Substitutions in a nanobody against a DUF424 family protein

The target is a DUF424 family protein from Methanogenium: MYMKIHRYSGVGHIVAVCDTELLNTTLTDEDLTIHVNEGFYGTTQCTDDEVKDAIMHASNCNLIGKKAIRIAIECGILDKNGYMMIGDVPHAQIYRT

The starting nanobody, numbered sequentially along its chain: QVQLQESGGGLVQAGGSLRLSCAASGRGISYFAMGWFRQAPGKEREFVAAIFPNGEYTYDADSVKGRFAISRDNAKNTVYLQMNSLKPEDTAVYYCAARFQPYNLDDPERYDYWGQGTQVTVSS

Here is the predicted structure of the unmutated complex.
Amino acid sequence: MYMKIHRYSGVGHIVAVCDTELLNTTLTDEDLTIHVNEGFYGTTQCTDDEVKDAIMHASNCNLIGKKAIRIAIECGILDKNGYMMIGDVPHAQIYRT
Amino acid sequence: QVQLQESGGGLVQAGGSLRLSCAASGRGISYFAMGWFRQAPGKEREFVAAIFPNGEYTYDADSVKGRFAISRDNAKNTVYLQMNSLKPEDTAVYYCAARFQPYNLDDPERYDYWGQGTQVTVSS
């Protein structure tokens, strides 16, 4: 999986995670057209354990792909119904206060 | 399909106030970051303000800081731009835009969907 940590002064950080095959692809269904941008998700591959550790300590998460969503559900930070579908691709955003 | 429609533009005297609205529709629209941009004749499109999907994090351009406030109401799928202490230099067409990834929100090239714009004219 690709992962990038975005740090914002005074507001914490966003951990962006995307499944490997999704980076730089365009996801399309009848309602949405979404480009999976490497500038946001990064080009650094991380292990499942590195991803788990990052999202459990993050203020906010942005997750796209079946593997990323499964890991977040297994970690208990995402409810099993807390994602939306973009075509066949699940996506979730998690904001913690 | 995501659609954005601005409203609330018009003619206002310098020092006055105006509130722009952007009616947004589309599946997952509450997951989008939203931005306001403006374009005066003969100029490039300029960043005004942006707001994160959760409504808590905002960015303002230096030229409007302290005068303009972006907000959103996800129950109504509406984004607002409150404009106070208006100046003739604020005269422009104002555009609402939607960005799926909250990254480089001041770059118009990063936005996925755009409205048609609403004219704001500030007289001296």

All structures and binding effects here are computed predictions rather than experimental observations.

What would you expect Tyr113 to Trp, in the binder's CDR3, to do to the strength of binding?

Result: Probably weaken it greatly. Tyr113 hydrogen-bonds to the backbone of target Thr33, whereas Trp makes no steady contact, perhaps because it lacks the hydroxyl. Binder Arg27 also loses its salt bridge to target Asp29 and its hydrogen bond to the Met85 backbone. The starting design remains the running best.

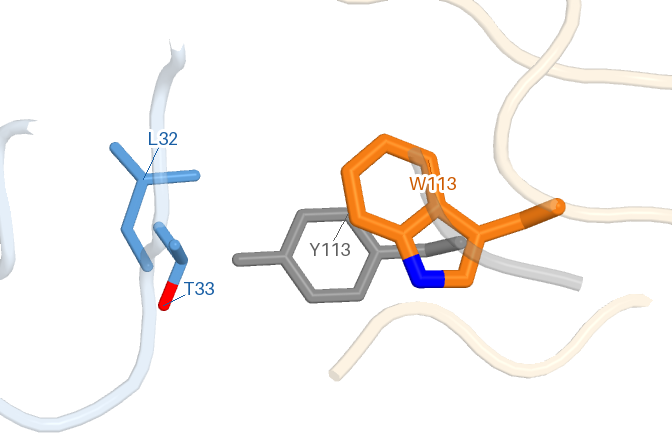
Tyr113 to Trp, with the old side chain in gray, the new one in orange, and target Leu32 and Thr33 in blue. These views use one predicted model apiece and draw its polar contacts as dashes; some don't hold up in repeat predictions, and the text doesn't count them.

Does predicted binding survive Gly28 to Arg, in CDR1, intact?

Result: No, it weakens sharply. Gly28 only grazes target Met84, and the Arg mutant cannot be placed on the target with confidence. A long, charged side chain may be hard to accommodate beside that nonpolar residue.

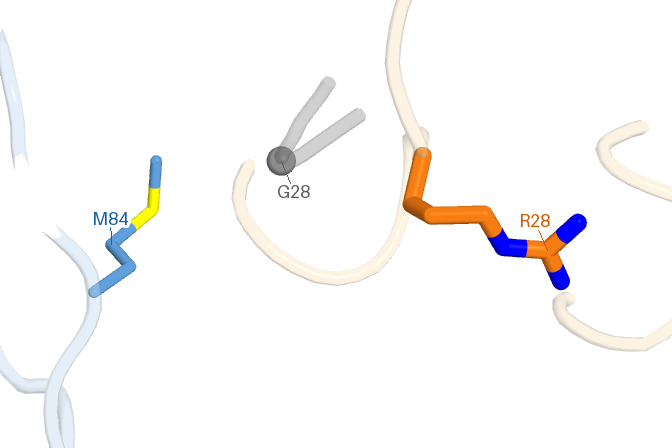
Gly28 to Arg near target Met84, with the mutant laid onto the earlier design's pose.

Is the nanobody predicted to be a worse binder than the running best after Asn54 to Met and Tyr59 to Phe, both in CDR2?

Result: Yes, it binds worse in the model. Met54 rests against target Tyr95 as Asn did, and neither residue at 59 holds a steady contact. Binder Arg27 even gains a backbone hydrogen bond to target Asp31. The contacts do not explain the decline, and neither substitution can be singled out.

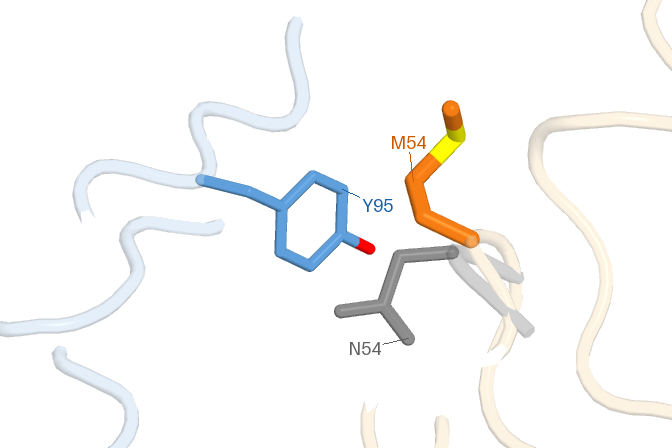
Asn54 to Met beside target Tyr95.

Is modelled binding enhanced by Tyr57 to Leu in CDR2 together with Gln101 to Leu in CDR3?

Result: No, diminished. Leu57 still touches target Val11, and Leu101 still lies against Phe40 and Tyr41, but it cannot make Gln's hydrogen bonds to the His35 and Asn37 backbone. Binder Arg27 loses its links to target Asp29 and Met85, while binder Phe100 reaches Leu32 and Tyr103 bonds to Asn37. The lost hydrogen bonds are a plausible cost, though the two substitutions are not separated.

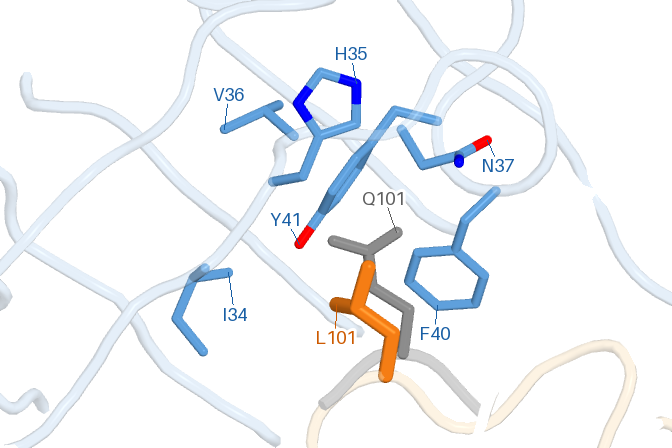
Gln101 to Leu among target His35, Asn37, Phe40 and Tyr41.

What happens to binding in the CDR3 mutant Phe100 to Tyr?

Result: It likely goes far down. Phe100 nestles against target Ile34, Ile86 and His91, while the mutant has no reliable pose. This largely hydrophobic site may offer neither room nor a partner for an added hydroxyl.

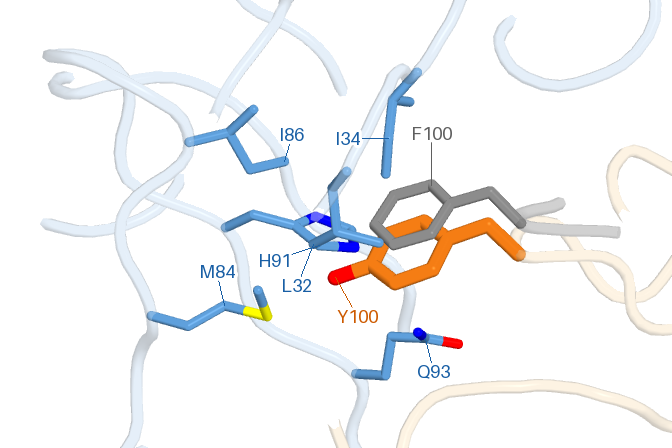
Phe100 to Tyr among target Ile34, Ile86 and His91.

How would you expect Gly28 to Pro plus Tyr31 to Leu, both in CDR1, to affect binding?

Result: Probably weaken it severely. No dependable pose emerges. Tyr31 ordinarily spreads across target Met84, His91, Ala92 and Gln93, and its backbone hydrogen-bonds to Gln93. Leu offers less flat surface and Pro restricts the loop's backbone, so either could be responsible.

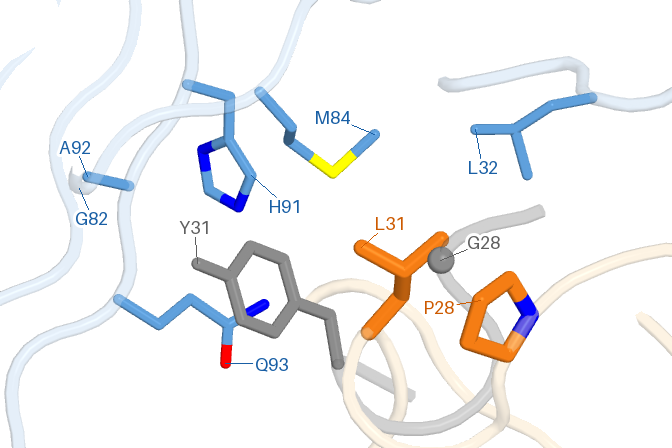
Tyr31 to Leu and Gly28 to Pro near target Leu32, Met84, His91 and Gln93.

Does predicted binding come through Tyr103 to Pro, in CDR3, intact?

Result: No, it weakens greatly. Tyr103 lies against target His6, Gly39 and Phe40, and the mutant's placement is uncertain. Removing the aromatic ring and putting a second proline directly after binder Pro102 may cost both surface contact and loop shape.

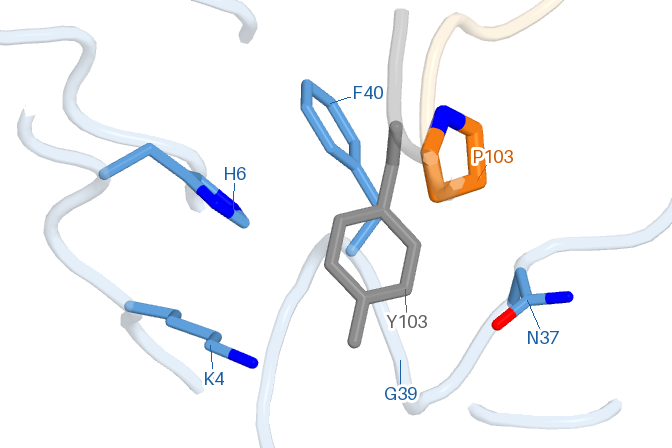
Tyr103 to Pro near target His6, Gly39 and Phe40.

Is the nanobody expected to bind worse than the running best after Gly28 to Glu?

Result: Yes, much worse in the model. Glu28 finds no steady partner. Three binder contacts disappear: Arg27 with the target's Met85 backbone, Tyr31 with His91, and Gln101 with Tyr41. Binder Tyr103 gains a hydrogen bond to target Asn37. A negative charge may be unwelcome near the target's acidic Asp29, Glu30 and Asp31.

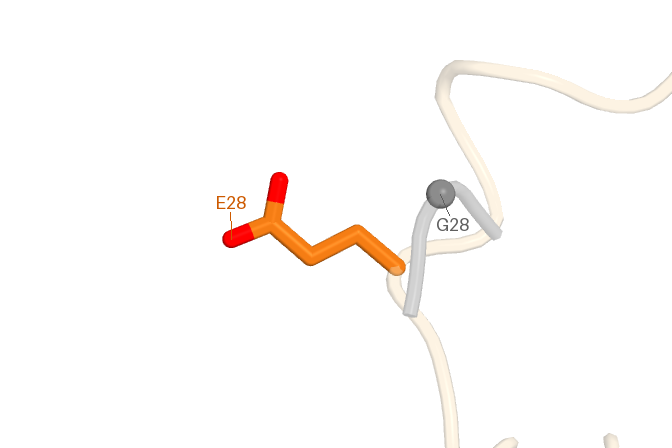
Gly28 to Glu, with the old binder laid onto the new pose and no target residue close enough to draw.

Is predicted binding enhanced by Pro102 to Val, in CDR3?

Result: No, greatly diminished. Pro102 sits against target Phe40, and its backbone hydrogen-bonds to Tyr8. With Val, the model settles on no trustworthy pose. The two are similar in size, which suggests that proline's ring matters for shaping CDR3.

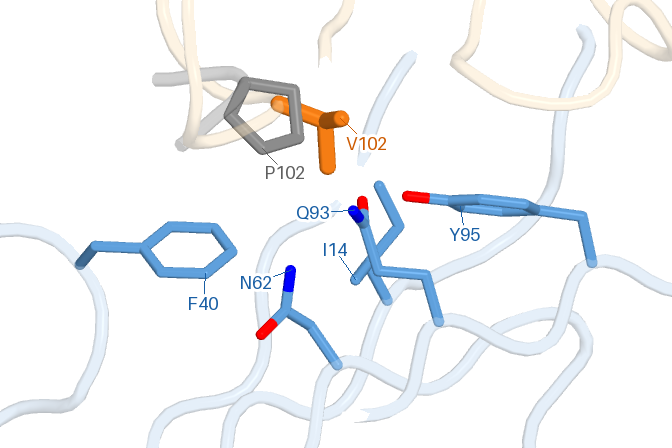
Pro102 to Val near target Ile14, Phe40 and Tyr95.

What happens to binding in the CDR2 mutant Tyr57 to Val?

Result: It likely goes up. Val57 gives up Tyr's contact with target Val11, but binder Phe52 and Glu56 now both touch that residue. The shorter side chain may let its neighbours settle closer, something not seen in the mutant carrying Leu57. This design becomes the running best, and Val57 is carried forward.

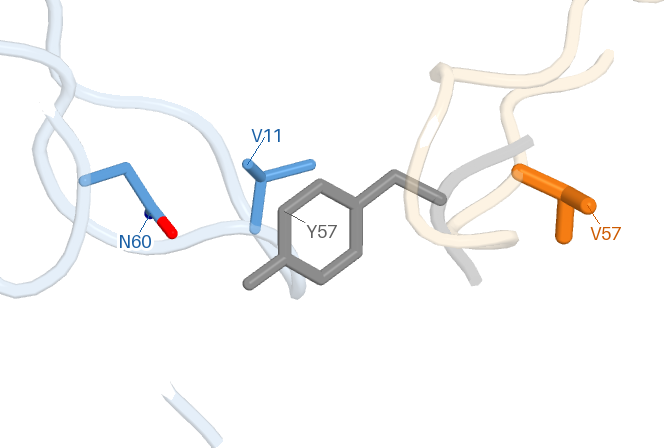
Tyr57 to Val near target Val11 and Asn60.

What, if anything, would you expect Gly28 to Ile to do to the binding of this running best?

Result: Probably nothing much. Gly28 has no steady contact in this design, while Ile reaches target Leu32. A hydrophobic side chain appears to be tolerated here, but the added contact brings no clear gain, and Gly stays.

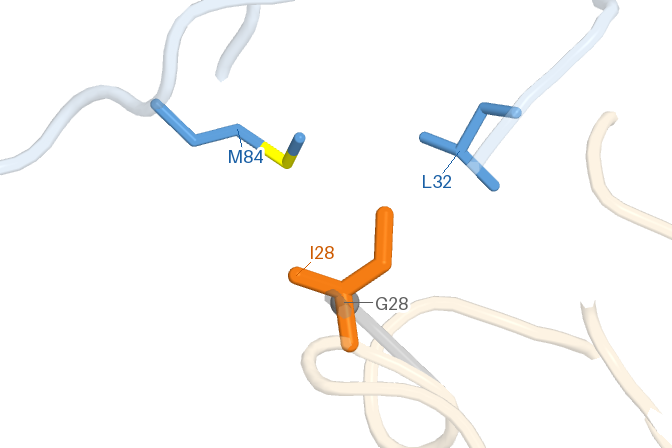
Gly28 to Ile near target Leu32 and Met84.

Does modelled binding survive Tyr103 to Asn intact?

Result: No, it weakens. In the running best, Tyr103 covers target Asn37, Gly39 and Phe40. Asn touches His6 and Phe40 and hydrogen-bonds to the Gly39 backbone, while binder Phe32 gains contact with target Ile34. These gains apparently do not replace a broad aromatic ring, which the Pro mutant also lacks.

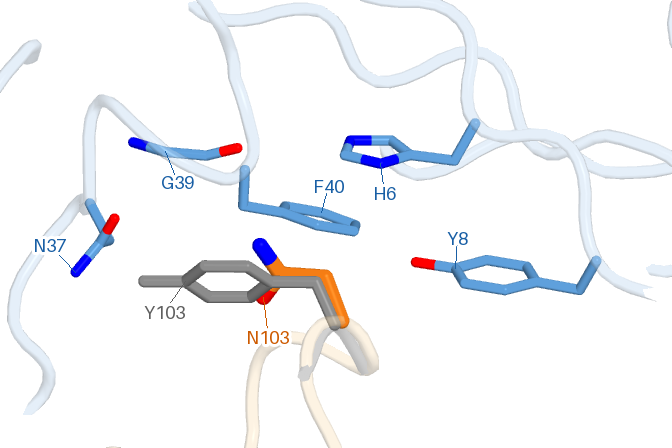
Tyr103 to Asn among target His6, Asn37, Gly39 and Phe40.

Is the nanobody predicted to be a worse binder than the running best after Phe100 to Val?

Result: Yes, it is expected to bind worse. Val keeps target Ile34 but no longer reaches Ile86 or His91. New hydrogen bonds from binder Gln1 to the backbone of target Asp29, Glu30 and Leu32 do not make up the difference. Val seems too small for this site, and Tyr too long or too polar.

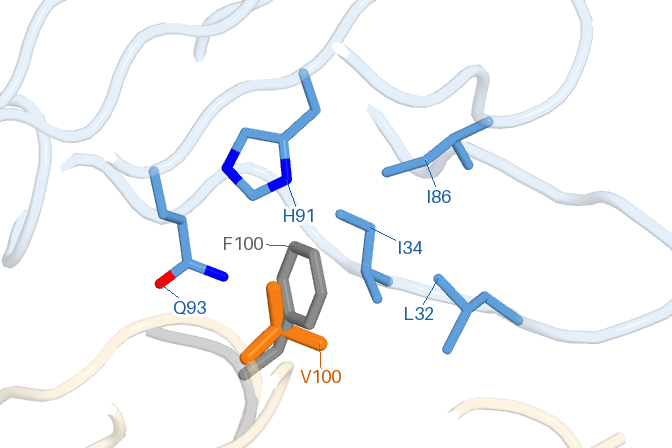
Phe100 to Val among target Ile34, Ile86 and His91.

Is predicted binding enhanced by Pro102 to Val now that Val57 is in place?

Result: No, sharply diminished. Proline's contacts with target Tyr8 and Phe40 again give way to an uncertain pose. The same outcome in two backgrounds supports the idea that CDR3 depends on this rigid residue.

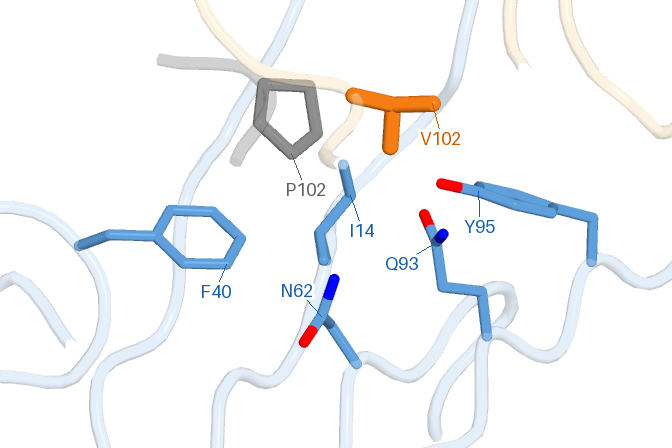
Pro102 to Val in the Val57 background, near target Ile14, Phe40 and Tyr95.

What happens to binding in the CDR2 mutant Pro53 to Ile?

Result: It likely drops a long way. Ile leans on target Tyr95 just as Pro does. Contact with target Val11 passes from binder Glu56 to Val57, and binder Tyr103 gains a hydrogen bond to target Asn37. These shifts hardly explain so large a loss, though proline may help hold CDR2 in shape.

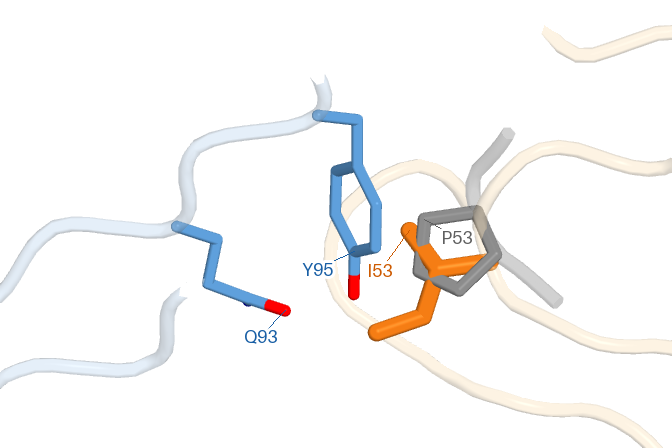
Pro53 to Ile beside target Gln93 and Tyr95.

What would you expect Gly28 to Pro, without an accompanying substitution, to do to binding?

Result: Probably weaken it greatly. Neither residue makes a steady target contact, so the cause may lie in the backbone, where proline allows few conformations. Pro28 could therefore account for the earlier loss alongside Tyr31 to Leu, leaving the effect of Leu31 unknown.

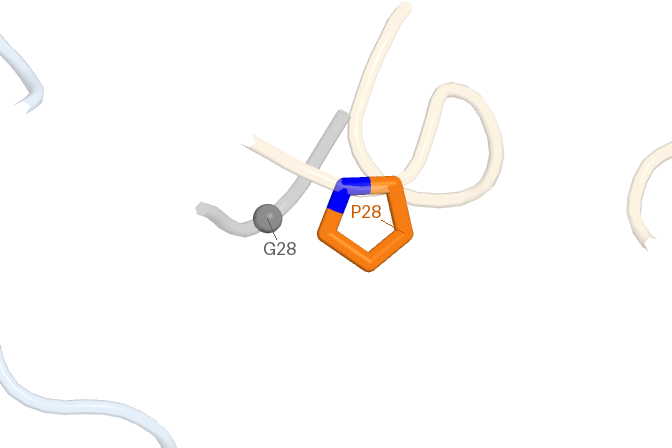
Gly28 to Pro, with the old binder laid onto the new pose and no target residue within drawing range.

Does predicted binding survive Gly28 to Trp in CDR1, combined with Phe52 to Tyr in CDR2, intact?

Result: Yes, and it improves. Where Gly had no steady contact, Trp28 lies against target Asp29, Leu32 and Met84 and hydrogen-bonds to Asp31. Its large ring and NH group plausibly suit this meeting of nonpolar and acidic residues. Tyr52 keeps target Tyr8 but loses Phe's contacts with Val11 and Ile14.

Binder Arg27 trades its salt bridges with target Asp29 and Asp31 for one with Glu30. Binder Gln1 gains a hydrogen bond to target Thr33, and Val2 pairs backbone to backbone with Asp31. Neither substitution is tested alone, so the credit belongs to the pair, and both are kept.

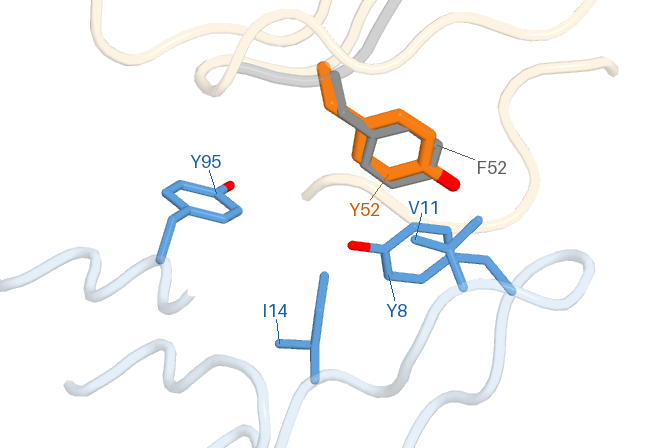
Phe52 to Tyr near target Tyr8, Val11 and Ile14.

The best design overall carries Gly28 to Trp, Phe52 to Tyr and Tyr57 to Val. It is predicted to bind better than the starting nanobody, with moderate confidence in its modelled interface.

Its sequence is: QVQLQESGGGLVQAGGSLRLSCAASGRWISYFAMGWFRQAPGKEREFVAAIYPNGEVTYDADSVKGRFAISRDNAKNTVYLQMNSLKPEDTAVYYCAARFQPYNLDDPERYDYWGQGTQVTVSS

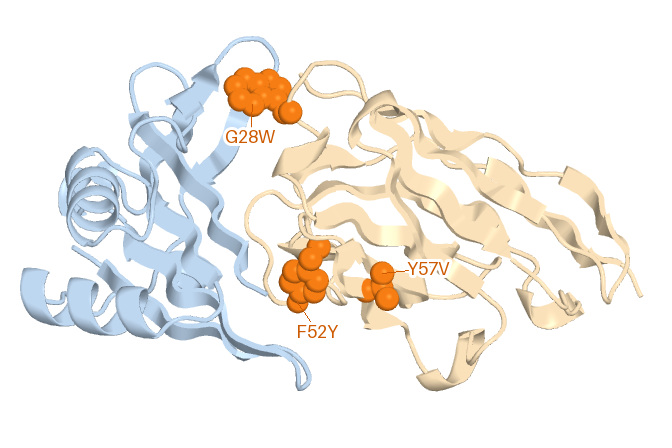
The whole final complex, with the target in pale blue, the binder in pale orange and the side chains that differ from the start as orange spheres.

Against this target, the predictions favor a conserved CDR3. Binder Phe100 fills the site formed by target Ile34, Ile86 and His91. Gln101 supplies hydrogen bonds to His35 and Asn37, while rigid Pro102 and aromatic Tyr103 join it around target Phe40. Tyr113 secures the target's Thr33 backbone.

In CDR1, the favored design has positively charged Arg27 at the target's acidic loop, and aromatic Trp28 and Tyr31 on the surface around target Leu32, Met84 and Gln93. In CDR2, it keeps Pro53 against target Tyr95, places Tyr52 against Tyr8, and uses a small Val57 that may let Glu56 approach Val11. Trp28 and Tyr52 are supported only as a pair.

The predictions argue against Arg, Glu or Pro at binder position 28, against replacing the prolines at 53 and 102, and against losing the ring at 103. They also disfavor shrinking Phe100 or adding a hydroxyl to it, and swapping Tyr113 for Trp.